Reading an antibody interface with a histidine kinase

The target is a histidine kinase from Alphaproteobacteria, and the sequence used here may be just one domain of it. The binder, an antibody Fv, sits on a patch of helices and loops that mixes hydrophobic and charged side chains.

Target sequence: MATILIVEDEVFVLQAAEWAVEDMGHSPLMASDLTEALAHLSASGSIDALFVDIRLRALARGGYDVANQAIRIRPDLRVLYTSGTPLNTEMASLFVNGGQFLAKPYTPEDLGTSLGSLLETLGQ

Starting antibody: VH: QVQLVQSGAEVKKPGASVKVSCKASGYTFIVSFDNWMRQAPGQGLEWMGWINTVSGYATYADKFQGRVTFTLDTSISTAYMELSRLRSDDTAVYYCAREGLSEDEPLIAYWGQGTLVTVSS VL: DVVMTQSPLSLPVTLGQPASISCRSSQSLLFDEGGAFLHWYLQKPGQSPQLLIYLASIRASGVPDRFSGSGSGTDFTLKISRVEAEDVGVYYCMQDRQTTFTFGQGTKLEIK

A model of the two together, with the target as the first chain:
């Protein structure tokens, strides 16, 4: 069981991600913007991974800034980025160290595989 | 309204240490980072690092690693920068700064008034 | 670390004339079309630095529209369409791409 902070500004996408994370036996935390994400990150509970949408309409820097601020608060946090834009070298160059990517659209199974891979990086 | 008030000017001898304080008020974010910069006379700004004002976790620029330490006294909303083994080329104005309140503002937005540290024999 | 290089380092300008300052980064600062982790500060004589332009092109509150920022990837420009006496000072670019930050060397703007 892991605690996954999900950051997504589209209500239905956030809800679907929450359900998928719960169905995997993980504990979801939800945020729709940077302020909500920072509140979770500053709380005393553990957080094992961040699952963040690169495009967040209220935040020009998008999920890159959410991730950058997140690791300043929790340096060992693992990050999974998601976007409708296919992964390219410029996007990857902005990822935090060890950051991974899941393209939209994705299935719950795709998310489960990606989170499994992300959480296994502790042993390396 | 955010205010950062720094301690007064100091004169130090080579080999000594200096500790500059930065008291914050009017800052409402629950997560905050205090950044430190310096500016030697007639020279540009140098970023020295930041400290998370809640956890105390800090990052230092490579140039200052091993000589600078950031600390906190959260009971009085104050951050400190201590620079050790001072040299004459450490003579500078030292600034603290906090990140912006708007989500897209830069991480170095609200500046203290600066503290002159003079290192002379 | 990301290295920031400004040019020119000294910029004497006649009042009412345009000015242009260049900043180059050692790594791309671009996060989307038109937006970058690049900011401009002005330090007027005897003052702390103040924000002028953020995210490459957005003017900070209270900054006159004679100031504009542009650029892409690794090359950025600050322009002043007509220099006024109050614009005297040192201009810095700064990057905050990830968790360590750097300033350019500064460009000293003077009225000649």

Every structure here is predicted, and every outcome is inferred from those predictions, with nothing measured. Numbering runs sequentially along each chain instead of following an antibody scheme. Each mutant is made from and compared with the current lead, initially the starting antibody.

1. Light-chain F31W is predicted to be neutral. The phenylalanine lies against target Ala60, Arg61 and Tyr64, and tryptophan trades Tyr64 for Gly62. Light-chain Phe37 picks up target Tyr64, light-chain Glu33 pairs with target Arg55, and heavy-chain Pro106 reaches target Leu34. The larger ring seems to be accommodated without net benefit, so the lead is unchanged.

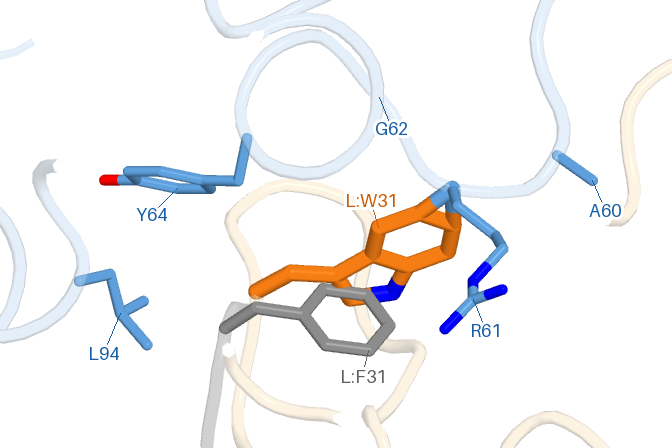
Light-chain F31W, with the old side chain in gray, the new one in orange, and target residues including Ala60, Arg61 and Tyr64 in blue. These views use one predicted model apiece and draw its polar contacts as dashes; the text goes by what most predictions agree on, which may be fewer bonds.

2. Heavy-chain D104V/light-chain L30M scores above the starting antibody and becomes the current lead. The aspartate only grazes target Ala58 and Leu59, and valine makes no steady contact. The methionine, like the leucine before it, just brushes target Leu94. The gains lie nearby: heavy-chain Pro106 meets target Leu34, and heavy-chain Glu105 hydrogen-bonds to the backbone of target Ala60, although it also nears the like-charged Asp65. CDR-H3 may be settling differently, but neither mutation can be credited alone.

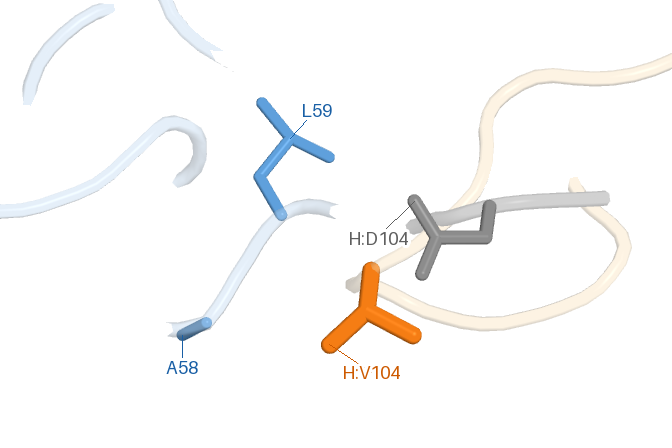
Heavy-chain D104V beside target Ala58 and Leu59.

3. Heavy-chain V104G is predicted to be strongly deleterious, and the antibody can no longer be placed reliably. The valine has no steady target contact, so contacts do not explain the result. Glycine may loosen the loop unfavorably in this particular sequence.

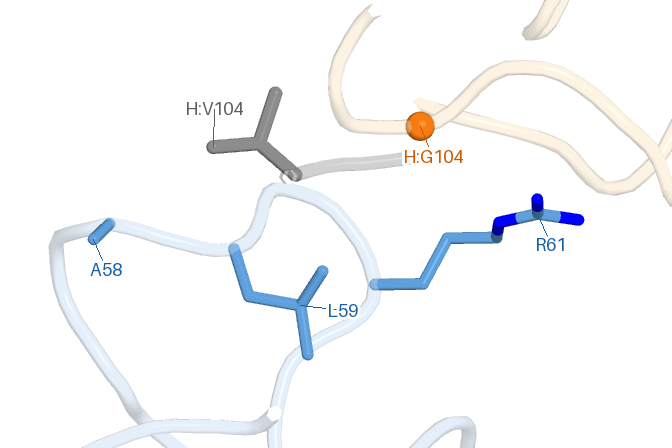
Heavy-chain V104G with target Ala58, Leu59 and Arg61.

4. Heavy-chain F33M/light-chain R97Y falls far below the current lead, with no dependable binding geometry. In the lead, the phenylalanine rests on target Arg72, while the light-chain arginine hydrogen-bonds with target Asn68 and Ser93 and lies against Leu94. Methionine lacks a flat ring, and tyrosine cannot copy arginine's hydrogen-bonding pattern, so either could be responsible.

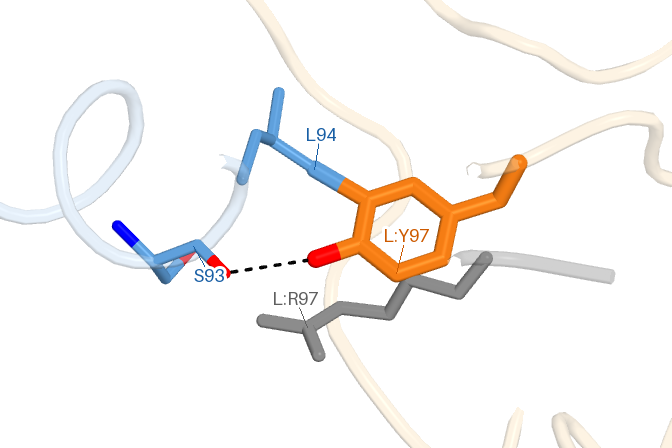
Light-chain R97Y near target Ser93 and Leu94.

5. For heavy-chain F33Q/light-chain F101E, the prediction is strongly deleterious and the docking uncertain. The heavy-chain ring presses on target Arg72, and the light-chain ring skims it. Making both polar plausibly dismantles an aromatic surround for that arginine, even though glutamate offers a complementary charge.

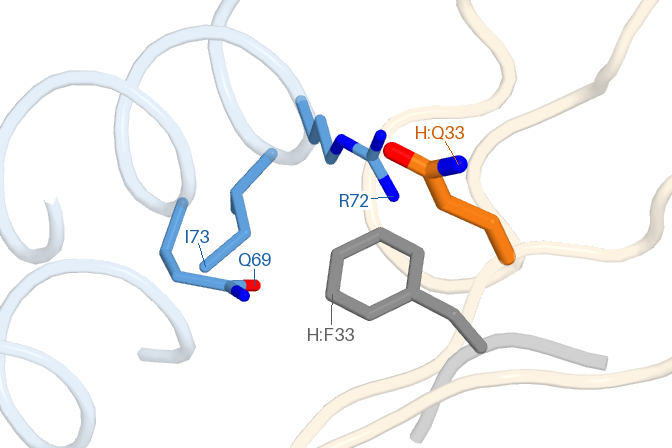
Heavy-chain F33Q with target Gln69, Arg72 and Ile73.

6. Heavy-chain F33W/light-chain F31T scores far below the lead and yields no trustworthy complex. It enlarges the ring on target Arg72 and removes the one covering target Ala60, Arg61 and Tyr64. Crowding at the first site and lost packing at the second are both possible causes.

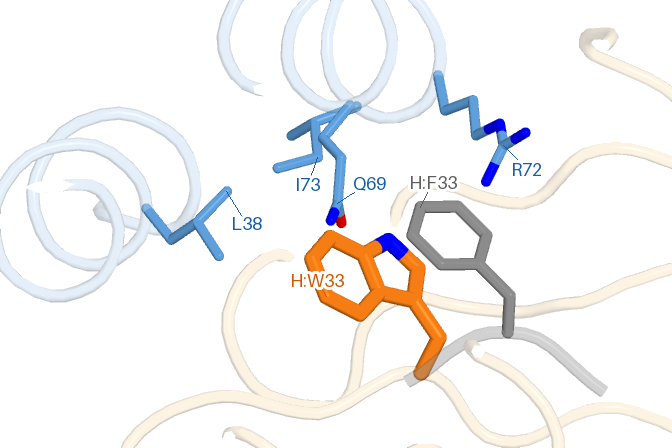
Heavy-chain F33W among target Leu38, Gln69, Arg72 and Ile73.

7. Heavy-chain P106N/light-chain F101L is predicted to be deleterious. Asparagine keeps the proline's backbone hydrogen bond to target Arg61 but gives up its packing against Leu34, Asp65 and Gln69. Leucine loses the phenylalanine's faint touch on target Arg72. The thinner packing may outweigh any relief from heavy-chain Glu105 moving away from target Asp65.

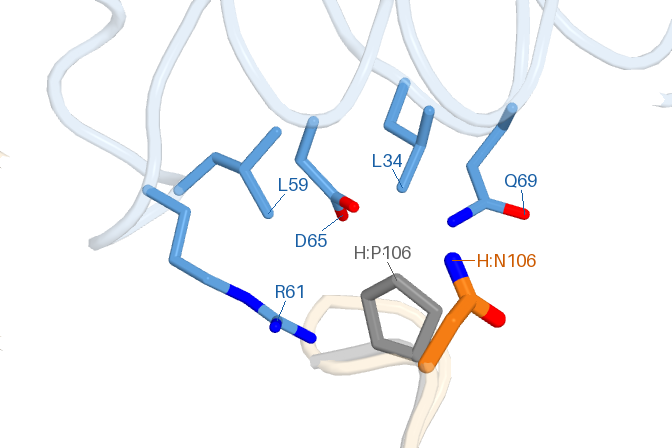
Heavy-chain P106N with target Leu34, Arg61, Asp65 and Gln69.

8. Heavy-chain N52S/light-chain D96E also scores below the lead. Serine stays at the fringe of target Arg72 and Ile73, and glutamate preserves the salt bridge to target Arg61. Elsewhere, heavy-chain Pro106 leaves target Leu34, and light-chain Arg97 loses its backbone hydrogen bond to target Asn68. New contacts, such as heavy-chain Val54 on target Ser42, apparently do not compensate. Even conservative swaps can shift their surroundings.

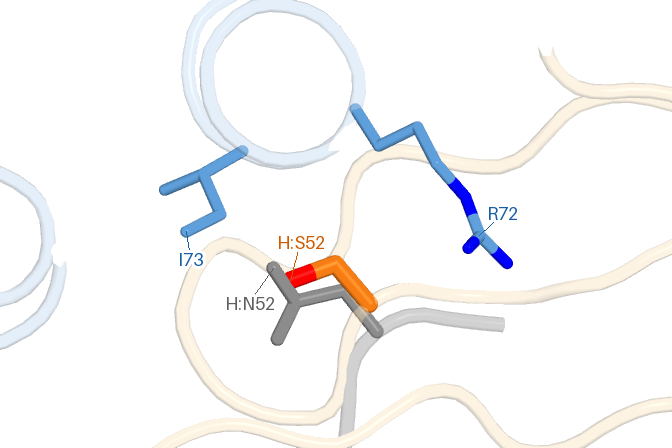
Heavy-chain N52S beside target Arg72 and Ile73.

9. Heavy-chain E103G is predicted to be beneficial and is carried forward. Neither residue contacts the target steadily, and the only gain is a hydrogen bond from light-chain Gln98 to the backbone of target Ser93. The effect is probably indirect, perhaps through more backbone freedom or less charge in an acidic loop.

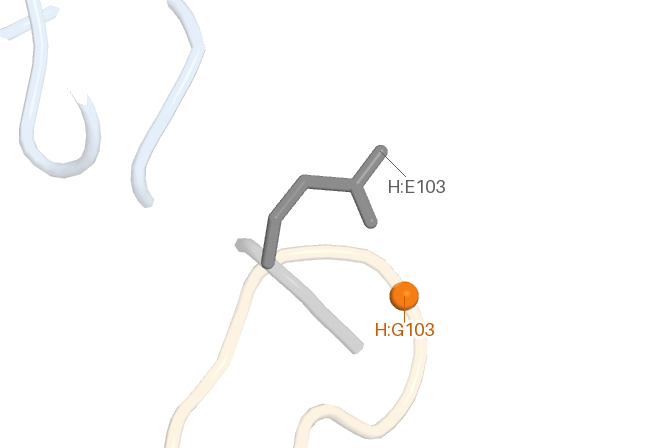
Heavy-chain E103G, with no target residue close enough to be drawn.

10. Heavy-chain E99Q/light-chain R97Y lands far below the new lead, without a reliable pose. The glutamate forms a salt bridge with target Arg72, which neutral glutamine cannot do. The tyrosine again replaces an arginine that engages target Asn68, Ser93 and Leu94. Both mutants carrying R97Y fare badly, though neither isolates it.

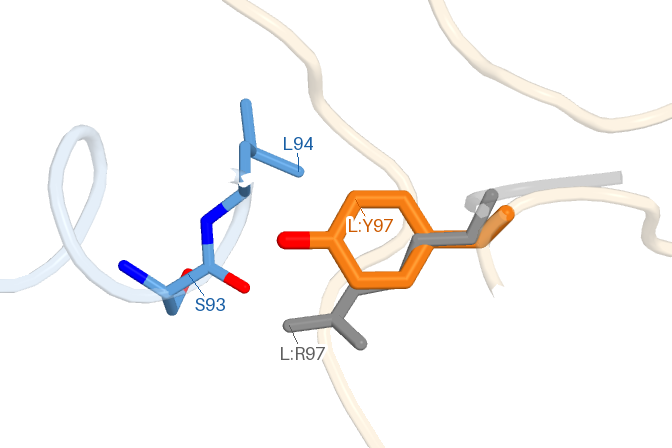
Light-chain R97Y alongside target Ser93 and Leu94.

11. Light-chain F37W is predicted to be deleterious. Tryptophan retains the phenylalanine's contacts with target Arg61 and Leu94 and adds Tyr64. However, light-chain Phe31 loses target Tyr64, light-chain Arg97 comes off target Leu94, and heavy-chain Pro106 comes off target Asp65. The bigger ring appears to gain ground at the expense of other residues.

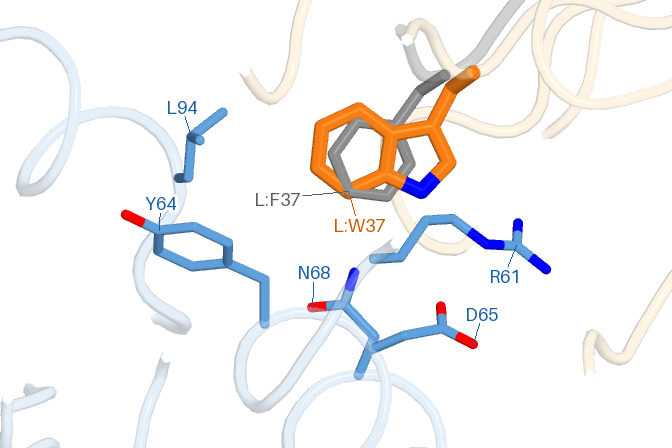
Light-chain F37W with target Arg61, Tyr64 and Leu94.

12. With heavy-chain W50D/light-chain F31N, the design scores far below the lead and has no convincing placement. The tryptophan lies on target Arg72, and the phenylalanine on target Ala60, Arg61 and Tyr64. Small polar residues presumably cannot replace those broad surfaces, even with an acid available to the arginine.

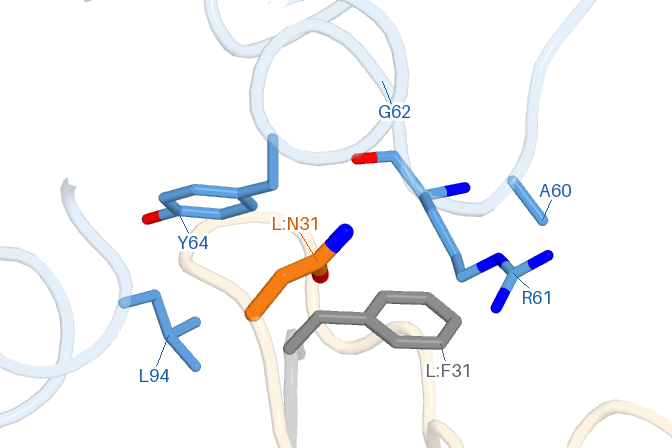
Light-chain F31N near target Ala60, Arg61 and Tyr64.

13. Heavy-chain W50Y/light-chain F37Y is predicted to be strongly deleterious. The heavy-chain tyrosine still rests on target Arg72 and adds a hydrogen bond to it, while the light-chain tyrosine keeps target Arg61 but loses Leu94. Light-chain Phe31 slips off target Tyr64, and hydrogen bonds to the backbone of target Ala60 and Ser93 disappear. Keeping the rings aromatic is apparently not enough when shape and polarity change.

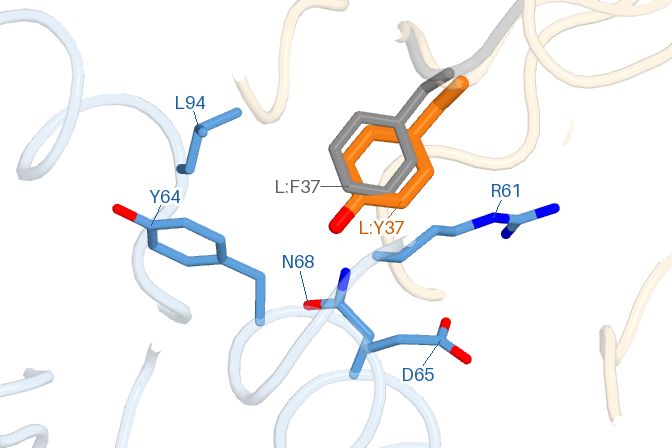
Light-chain F37Y with target Arg61, Tyr64 and Leu94.

14. Heavy-chain V104G/P106F scores above the current lead and replaces it. Phenylalanine keeps the proline's backbone hydrogen bond to target Arg61 and its contact with Gln69, but not those with Leu34 and Asp65. Glycine only grazes target Leu59, which the valine by now packs against, and heavy-chain Glu105 gains packing on target Ala60. These contacts do not clearly explain the gain. V104G alone is strongly deleterious in mutant 3, so its effect seems to depend on its neighbors, now heavy-chain Gly103 and Phe106.

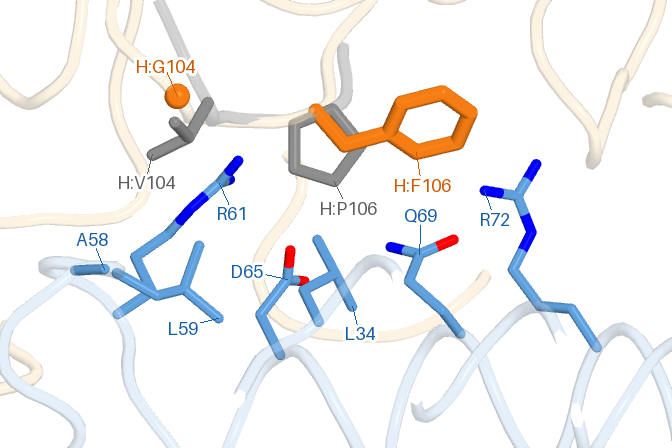
Heavy-chain V104G/P106F with target Leu34, Leu59, Arg61, Asp65 and Gln69.

15. Heavy-chain E105D scores far below that lead. Both acids form a salt bridge with target Arg61, but aspartate loses the packing and hydrogen bond at target Ala60, sitting instead against Leu59 and near the like-charged Asp65. Light-chain Thr99 also loses target Ile71. Since glutamate tolerates being near Asp65 in mutant 2, shorter reach is a likelier explanation than repulsion alone.

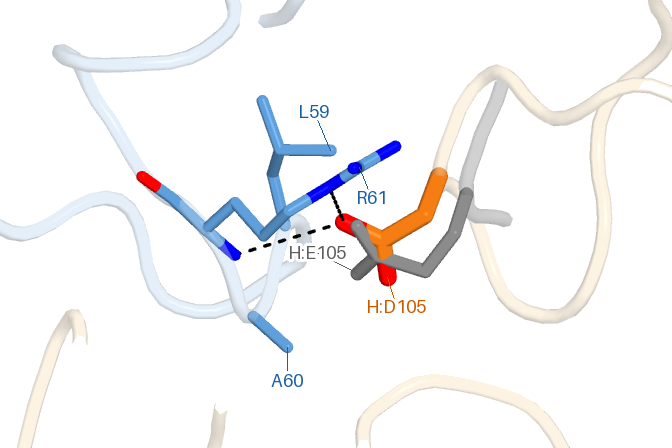
Heavy-chain E105D beside target Leu59, Ala60 and Arg61.

The best design overall is mutant 14, which is predicted to be far better than the starting antibody. It differs from the start by heavy-chain E103G/D104G/P106F and light-chain L30M.

Final antibody: VH: QVQLVQSGAEVKKPGASVKVSCKASGYTFIVSFDNWMRQAPGQGLEWMGWINTVSGYATYADKFQGRVTFTLDTSISTAYMELSRLRSDDTAVYYCAREGLSGGEFLIAYWGQGTLVTVSS VL: DVVMTQSPLSLPVTLGQPASISCRSSQSLMFDEGGAFLHWYLQKPGQSPQLLIYLASIRASGVPDRFSGSGSGTDFTLKISRVEAEDVGVYYCMQDRQTTFTFGQGTKLEIK

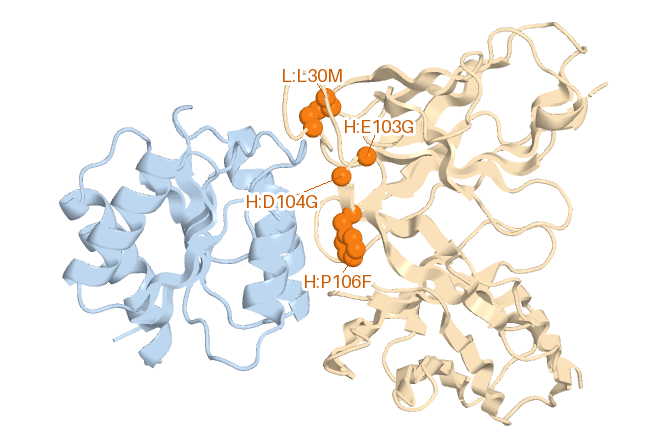
The final complex, with the target in pale blue, the antibody in pale orange, and side chains that differ from the start as orange spheres.

The predictions favor a binder that surrounds target Arg61 and Arg72 with both acids and aromatic rings. Target Arg72 pairs with heavy-chain Glu99 and lies against heavy-chain Phe33 and Trp50, although those positions are changed only alongside others. Target Arg61 pairs with light-chain Asp96 and heavy-chain Glu105, and is flanked by light-chain Phe31, Phe37 and Leu55.

Around this core, light-chain Arg97 and Gln98 supply hydrogen bonds to the target backbone from Ser93 to Phe95. Hydrophobic heavy-chain Phe29, Ile30 and Val31 cover the helical surface around target Leu38, and heavy-chain Tyr57 rests on target Pro75. The favored CDR-H3 combines glycines at heavy-chain 103 and 104 with glutamate at 105 and phenylalanine at 106, and is best treated as a unit.

The predictions argue against shortening heavy-chain Glu105, enlarging light-chain Phe37, or trading the interface rings for small polar residues. Light-chain position 31 does tolerate tryptophan, but in general they favor side chains that fit around the target's arginines without displacing neighboring contacts.